The target was the F subunit of the vacuolar H+-transporting two-sector ATPase from Methanoplanus, or possibly one domain of it. Its binding site was a largely hydrophobic surface of strands and helices bordered by loops, against which a 94-residue minibinder laid two helices. All structures and changes in binding described here were computed, and none was measured experimentally.

Target sequence: MKTAVIGGREVAAGFALAGVSCTKVCTEIWEAKSALKEFAHRNDIGVILIENNYAEDMQKEIESLMQVRDSYPLIIAIPSYADKKW

Starting binder sequence: EEEEEEEELEEEEEEAEEEEEEGEGERRRRALKMFIKLMKRFVKEYKKYPKRSGISKDDFMSALKALLRFFANRFGLDYDALERAARAIRKEIQ

This is the structural model for those sequences.
């Protein structure tokens, strides 16, 4: 199963360089919510990493997906240094 | 903040002082601590929902390798050191 990443341009590009093929560059929260729904409904994605500044604004969506699905995906917020330099 | 183009209006510049003192070694050490924290969060989430984590350990390790490569590439960390740390943390969930 694959790993997916949802985040801002630098986080998504960094994981693409690290070999993650399922990356989504977001600039607004609705883009992150759309990507989460898309990735969560795929059968080939087992782990979704979401930059924390987007994950904070969609915690209800994340919890709902994890409660409804039987086995996957595992959704994990990753730290963001957006307020700093990165 | 990016207070950014506020024109020469900055509220305060205290938040960057600690980073200015850091050399390359300190930045790498902080990045390593963040990697370890992420690894522990991965393990905690995996164990928190055992029946919901129908992903195999191979799939879990694949995600960890992506994190490993991200940190190695972004912060110039030693890939073998990161892999060793990830392996040690994974053994603790056994």
């Amino acid at each position: 199963m694959k790993t997916a990443v949802i985040g801002g341009r630098e986080v998504a590009a960094g994981f693409a360089l690290a070999g993650v093929s399922c990356t989504k560059v977001c600039t607004e929260i609705w883009e992150a919510k759309s990507a989460l729904k898309e990735f969560a409904h795929r059968n080939d994605i087992g782990v979704i990493l979401i930059e924390n500044n987007y994950a904070e604004d969609m915690q209800k969506e994340i919890e709902s997906l994890m409660q409804v699905r039987d086995s996957y995906p595992l959704i994990i917020a990753i730290p963001s240094y957006a307020d700093k330099k990165w | 903040e990016e207070e950014e183009e506020e024109e020469e209006l900055e509220e305060e510049e205290e938040e960057a002082e600690e980073e200015e003192e850091e050399g390359e070694g300190e930045r790498r050490r902080r990045a390593l601590k963040m990697f370890i924290k992420l690894m522990k969060r991965f393990v905690k989430e995996y164990k928190k929902y055992p029946k919901r984590s129908g992903i195999s350990k191979d799939d879990f390790m694949s995600a960890l390798k992506a994190l490993l490569r991200f940190f190695a590439n972004r912060f110039g960390l030693d890939y073998d050191a990161l892999e060793r740390a990830a392996r040690a943390i994974r053994k603790e969930i056994q």

Each variant carried mutations in the binder and was compared with the parent sequence, the best design up to that point.

## Positions 41 and 59

The interaction made by the variant with arginine 41 to tyrosine and aspartate 59 to methionine was predicted to lose strength. In the parent, Arg41 of the first helix and Asp59 of the second hydrogen-bonded to the target backbone at Ala77 and Met1, respectively. Losing either polar contact may have mattered, but the variant had no reliable pose to examine.

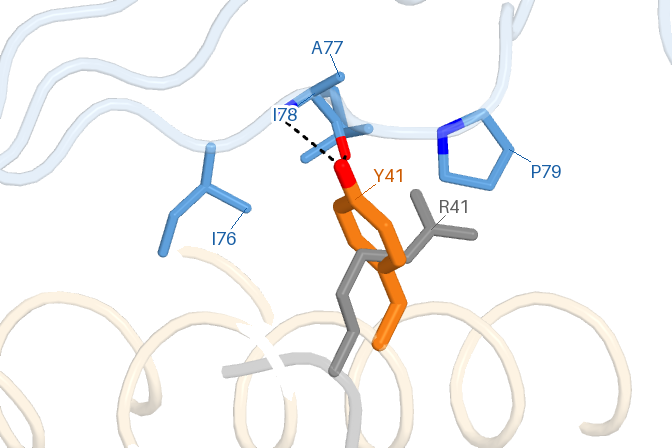
Arginine 41 to tyrosine near target Ile76, Ala77 and Pro79, with the old side chain gray, the new one orange and target residues blue. These views use one predicted model apiece and draw its polar contacts as dashes; a bond that most other predictions lack is treated as absent in the text.

## Positions 49 and 66

Next came tyrosine 49 to leucine with alanine 66 to valine, which left predicted binding about the same. Leu49, in the loop between the helices, gained contact with target Leu74, and Val66 packed against target Phe15 and Val20, which alanine had only grazed. Losses elsewhere may have offset this packing, and the parent was retained.

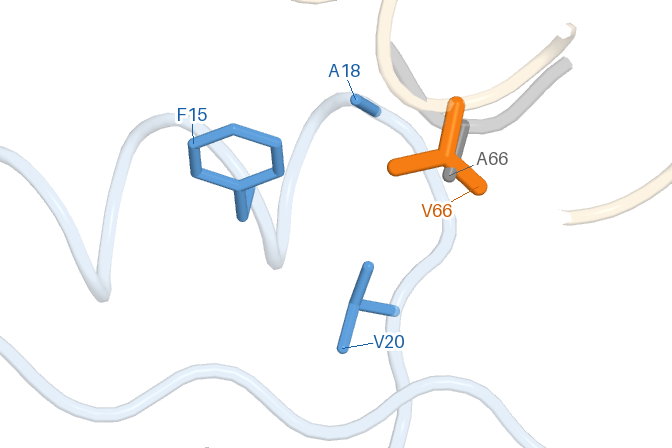
Alanine 66 to valine beside target Phe15, Ala18 and Val20.

## Positions 51 and 66

Binding was evaluated for lysine 51 to tyrosine with alanine 66 to tyrosine, which hurt it in the prediction. No dependable pose emerged. The space beside target Phe15 had accepted valine and was perhaps too small for an aromatic ring, although the loop mutation could also have been responsible.

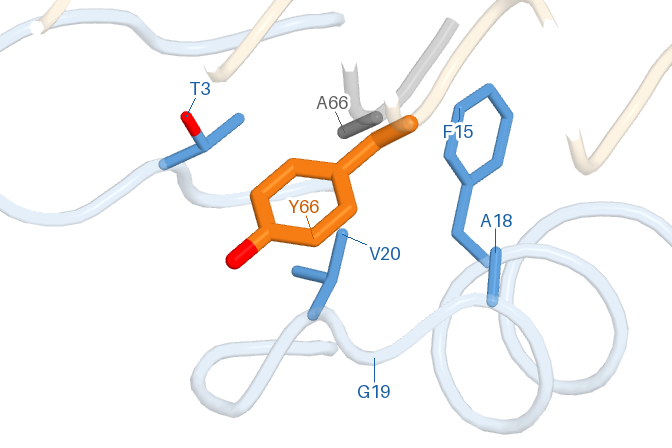
Alanine 66 to tyrosine near target Thr3, Phe15, Ala18 and Val20.

## Positions 38 and 42

Carrying leucine 38 to alanine and phenylalanine 42 to leucine, the modelled complex appeared more stable, and this variant became the parent. Ala38 still packed against target Ile78 and Pro79, while Leu42 kept target Ile76 but lost Leu49. New contacts formed with target Tyr81, Leu74 and Phe15, suggesting that the smaller side chains together let the binder settle differently.

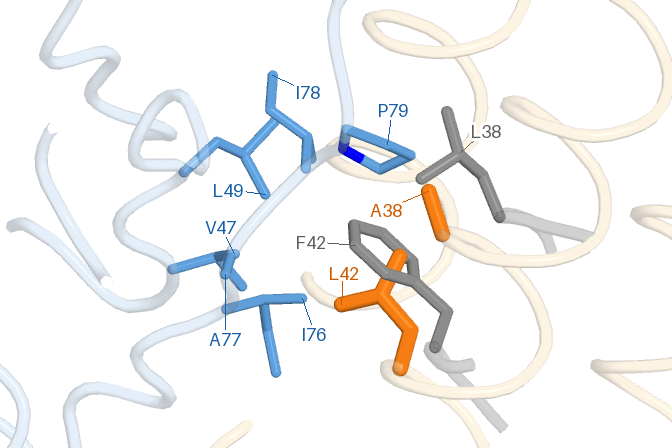
Leucine 38 to alanine and phenylalanine 42 to leucine opposite target Leu49, Ile76, Ile78 and Pro79.

## Positions 37, 52 and 53

For the variant with lysine 37 to phenylalanine, arginine 52 to glycine and serine 53 to lysine, predicted binding strength grew greatly, and all three were carried forward. Phe37 kept the contact with target Pro79 and added Trp86, which binder Met34 now also reached. Neither new loop residue touched the target steadily. Aromatic packing was a plausible explanation, though it was not tested alone.

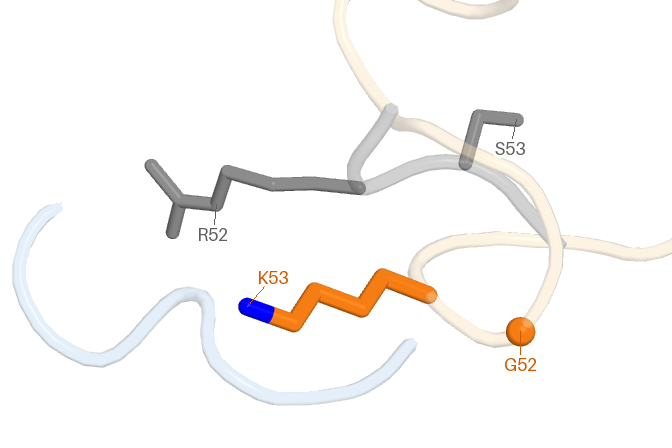
Arginine 52 to glycine and serine 53 to lysine, with the old binder laid onto the new pose and no target residue close enough to draw.

## Positions 31 and 55

The variant with alanine 31 to tryptophan and isoleucine 55 to tyrosine showed greatly reduced predicted binding and could not be placed with confidence. Ala31 had made no steady target contact, whereas Ile55 had rested against target Gly46 and Leu74. Either ring might have been too bulky for its position.

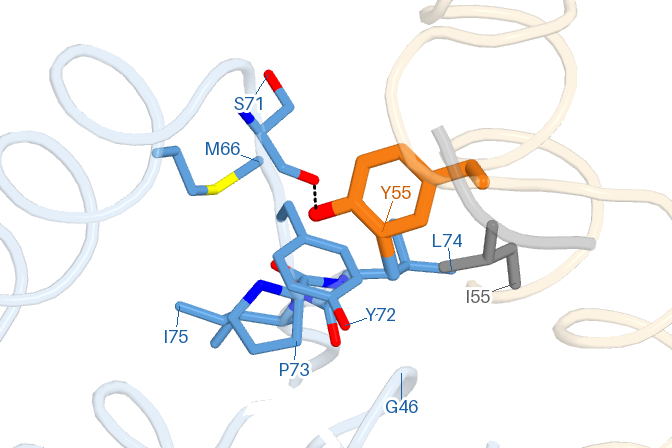
Isoleucine 55 to tyrosine near target Gly46, Tyr72 and Leu74.

## Positions 12, 27 and 45

With glutamate 12 to alanine, arginine 27 to glycine and glutamate 45 to glutamine, the modelled interaction lost strength. Position 12 stayed off the interface, and Gln45 packed against target Leu74 and Ile76 as glutamate had. Gly27 gave up the contact with target Tyr81 and may also have loosened the first helix.

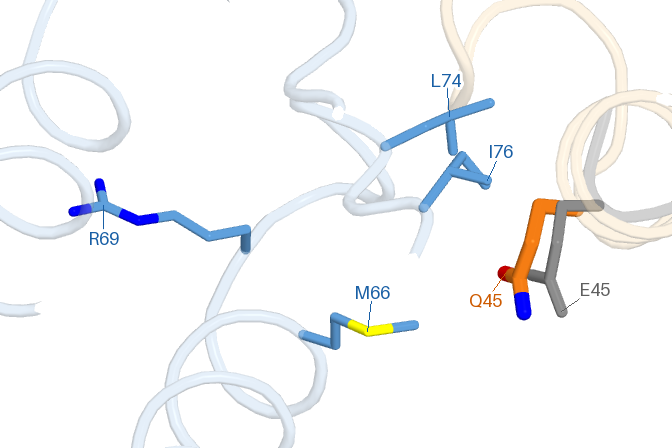
Glutamate 45 to glutamine beside target Leu74 and Ile76.

## Positions 38, 45 and 70

Alanine 38 to isoleucine, glutamate 45 to tyrosine and phenylalanine 70 to asparagine came next. Together they hurt predicted binding severely and left no credible pose. The first two added bulk opposite the target's strands, while the third put a small polar group where a ring had covered target Val11, Gly14 and Phe15. Their effects could not be separated.

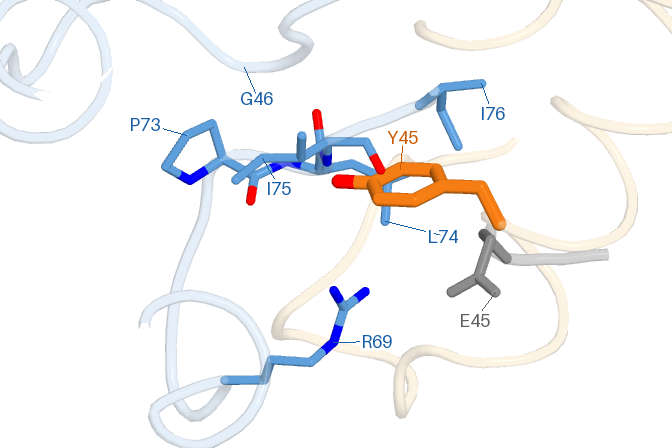
Glutamate 45 to tyrosine near target Leu74 and Ile76, with the variant laid onto the earlier design's pose.

## Position 63

Binding was evaluated for alanine 63 to serine, which sharply weakened it in the prediction. Ala63, in the second helix, had packed against target Val47 and made a backbone hydrogen bond to Thr3. Serine also bonded to Thr3 but lost the packing, suggesting that a hydroxyl was a poor substitute for nonpolar contact here.

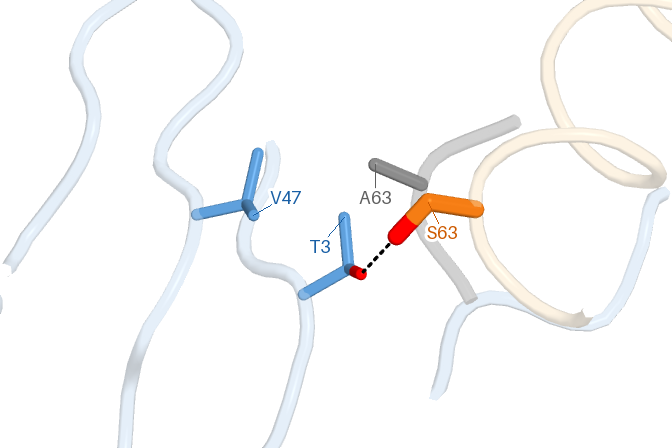
Alanine 63 to serine beside target Thr3 and Val47.

## Position 44

Carrying lysine 44 to arginine, the complex appeared more stable in the prediction, and the mutation was kept. Neither side chain touched the target steadily from this first-helix position, and hydrogen bonds from binder Ser62 and Ala63 to target Thr3 disappeared. The contacts did not explain the gain.

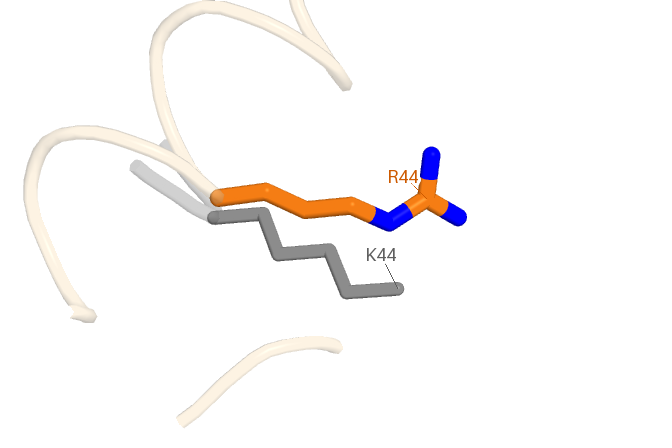
Lysine 44 to arginine, with no target residue close enough to draw.

## Position 41

For the arginine 41 to glutamate variant, predicted binding strength persisted, and the parent stayed in place. Glutamate only brushed target Ile76 and lacked arginine's hydrogen bond to the Ala77 backbone. Those contacts therefore seemed dispensable in this background, even with the charge reversed.

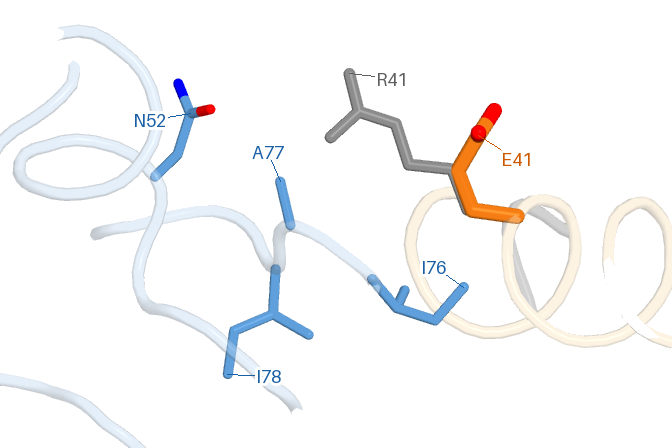
Arginine 41 to glutamate near target Ile76, Ala77 and Ile78.

## Position 31

The alanine 31 to tyrosine variant showed much weaker predicted binding. The new ring scarcely reached target Tyr81, which gained a hydrogen bond from binder Arg74 but lost its packing with binder Arg30. Binder Lys33 also left target Trp86. Bulk here apparently disturbed neighbouring contacts, consistent with the earlier tryptophan variant.

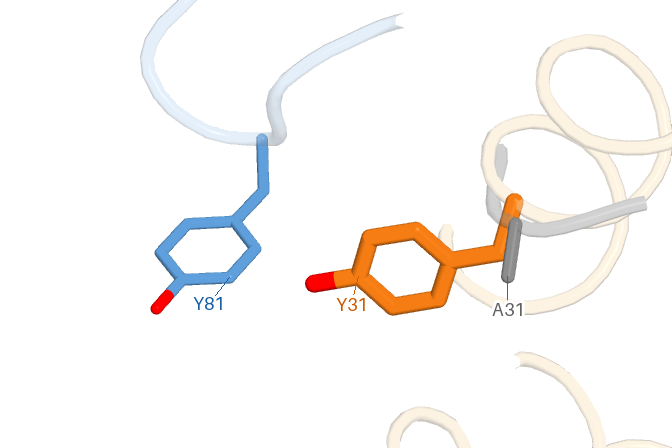
Alanine 31 to tyrosine beside target Tyr81.

## Positions 31, 35 and 45

The interaction made by the variant with alanine 31 to tyrosine, phenylalanine 35 to glutamine and glutamate 45 to glutamine was predicted to lose much of its strength. Its pose was uncertain. Phe35 had made no steady target contact but may have supported the binder's fold. Since Tyr31 was damaging alone, little could be inferred about either glutamine.

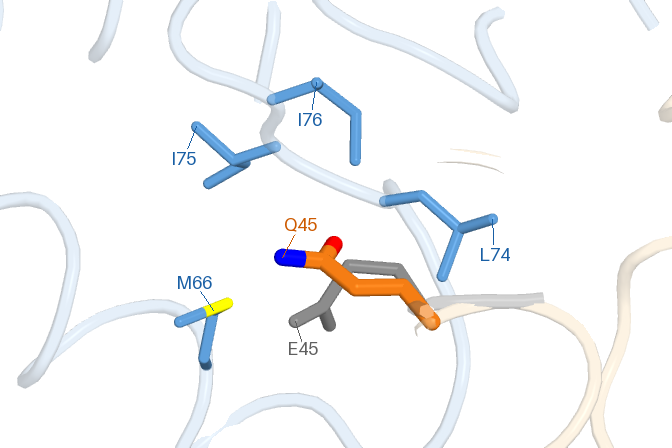
Glutamate 45 to glutamine near target Met66, Leu74 and Ile76.

## Positions 27, 42 and 59

The next variant combined arginine 27 to histidine, leucine 42 to histidine and aspartate 59 to alanine. It hurt predicted binding badly. His27 packed against target Tyr81 and His42 against Val47, while Ala59 still touched target Met1 but lost the hydrogen bond to its backbone. That loss, or a polar ring against a hydrophobic strand, may have outweighed the added packing.

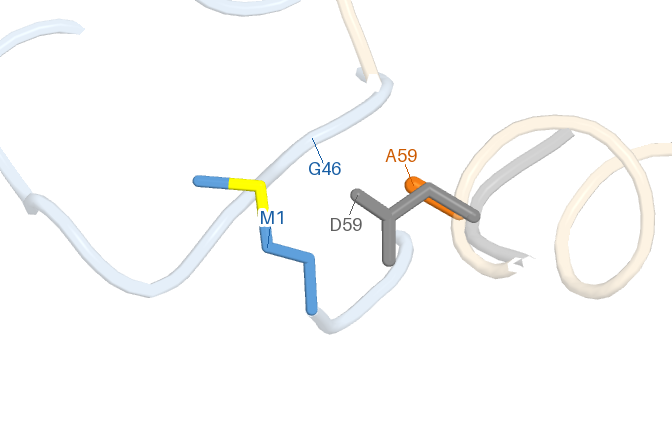
Aspartate 59 to alanine beside target Met1 and Gly46.

## Positions 2, 66 and 74

Binding was evaluated for glutamate 2 to proline, alanine 66 to glycine and arginine 74 to tyrosine, which together lowered it greatly in the prediction. Position 2 made no steady contact. Gly66 largely lost the packing against target Phe15, and Tyr74 replaced a salt bridge to target Glu10 with a hydrogen bond and packing. Either second-helix change could have been costly.

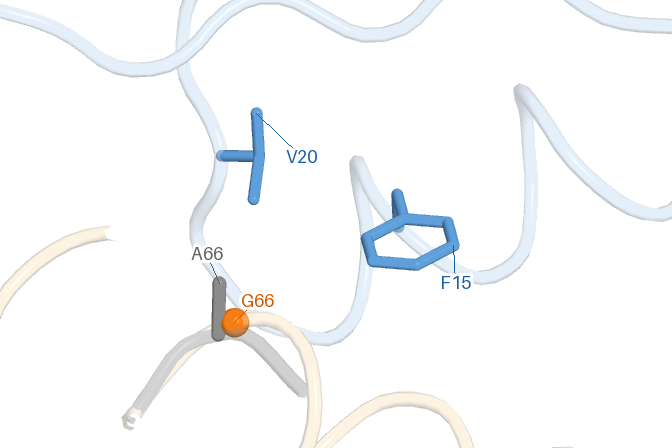
Alanine 66 to glycine near target Phe15 and Val20.

## Positions 37 and 70

Carrying phenylalanine 37 to histidine and phenylalanine 70 to methionine, the modelled complex appeared far less stable. Met70 preserved the contacts with target Val11, Gly14 and Phe15. His37 barely reached target Pro79 and lost Trp86, as did binder Arg30 and Lys33. Release of that tryptophan was the most visible change, although methionine may also have fitted less well.

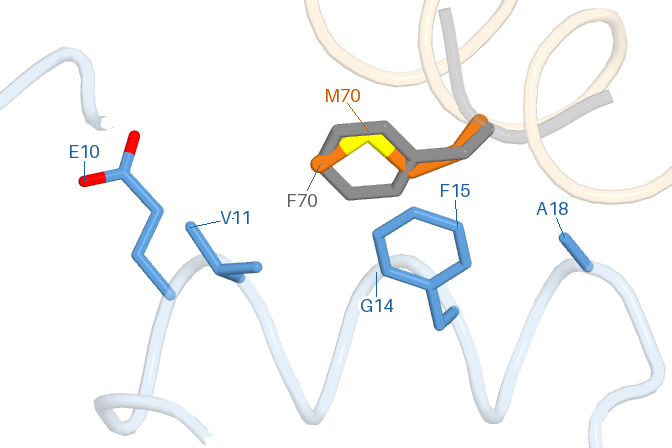
Phenylalanine 70 to methionine against target Val11, Gly14 and Phe15.

## Position 70

For the phenylalanine 70 to isoleucine variant, predicted binding strength shrank sharply, and no trustworthy pose remained. Hydrophobicity alone was apparently insufficient. A flat ring probably suited the shallow helical surface around target Gly14 better than a short, branched side chain, in keeping with the asparagine and methionine variants.

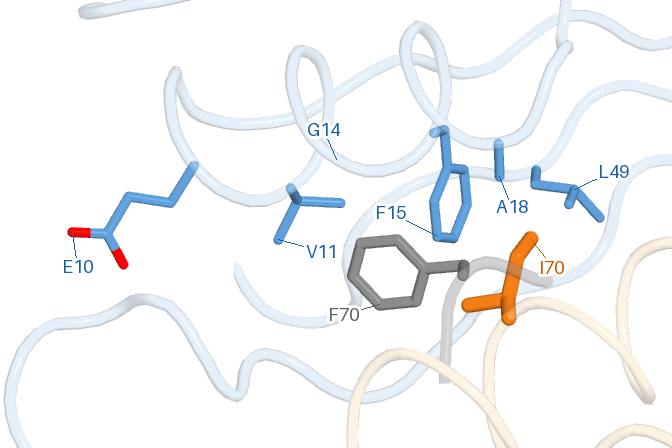
Phenylalanine 70 to isoleucine near target Val11, Gly14 and Phe15.

## Positions 19, 28 and 41

The variant with glutamate 19 to proline, arginine 28 to alanine and arginine 41 to glutamate showed improved predicted binding and became the parent. Positions 19 and 28 made no steady target contact before or after, and Glu41 again only grazed target Ile76. Because Glu41 alone had been neutral, the gain probably involved the other mutations, though the contacts offered no explanation.

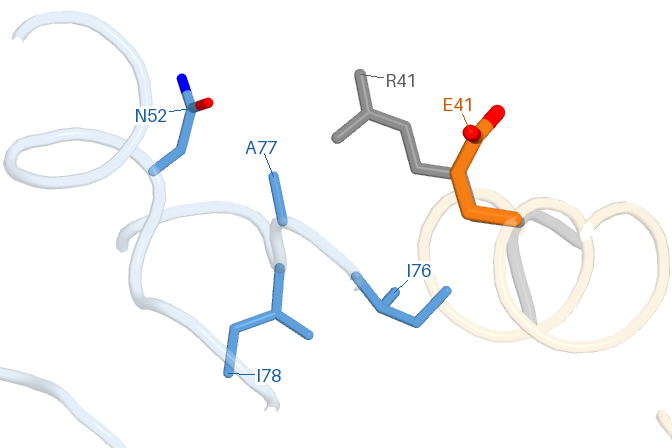
Arginine 41 to glutamate near target Asn52, Ile76 and Ala77.

## Position 34

The interaction made by the methionine 34 to aspartate variant was predicted to be far weaker, with no secure pose, and the parent was retained. Met34 had packed against target Pro79, Tyr81 and Trp86. A short, charged side chain presumably could not span these rings and was costly to bury among them.

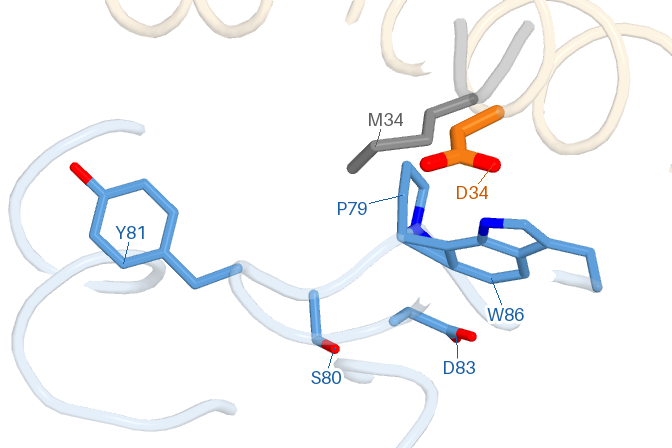
Methionine 34 to aspartate among target Pro79, Tyr81 and Trp86.

## The resulting design and the target's preferences

The best design overall carried Pro19, Ala28, Phe37, Ala38, Glu41, Leu42, Arg44, Gly52 and Lys53. It was predicted to bind far better than the starting sequence, with a confidently modelled interface.

Final binder sequence: EEEEEEEELEEEEEEAEEPEEEGEGERARRALKMFIFAMKELVREYKKYPKGKGISKDDFMSALKALLRFFANRFGLDYDALERAARAIRKEIQ

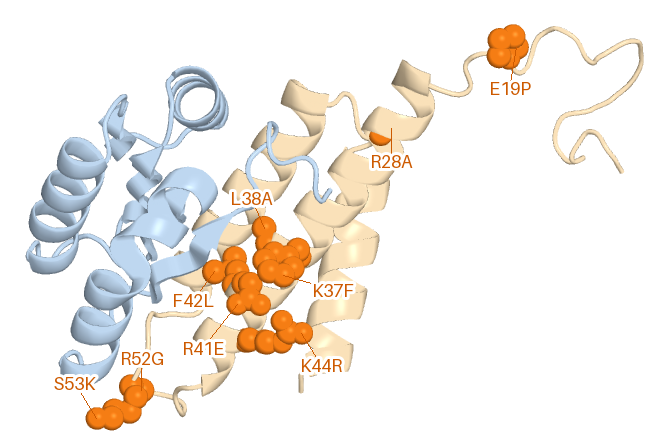
The final complex, with the target pale blue, the binder pale orange and side chains that differ from the start as orange spheres.

The predictions favored hydrophobic packing on both sides of the site. In the binder's first helix, Met34 and Phe37 covered target Pro79 and Trp86. In the second, Phe70 lay across target Val11, Gly14 and Phe15, and Ala63 met target Val47. Single mutations supported a long nonpolar side chain at binder position 34, a small nonpolar one at 63 and an aromatic ring at 70.

Evidence from combined mutations was less certain, but favored phenylalanine at binder position 37, alanine and leucine at 38 and 42, and alanine or valine at 66. Binder Glu45 and Ile55 packed against target Leu74. Polar contacts that seemed worth retaining joined binder Asp59 to the target's Met1 backbone and binder Arg74 to target Glu10, whereas binder position 41 tolerated either charge.

The predictions disfavored bulk at binder position 31, aspartate at 34, serine at 63 and isoleucine at 70. More tentatively, they argued against histidine at 37 or 42 and against either glycine or tyrosine at 66.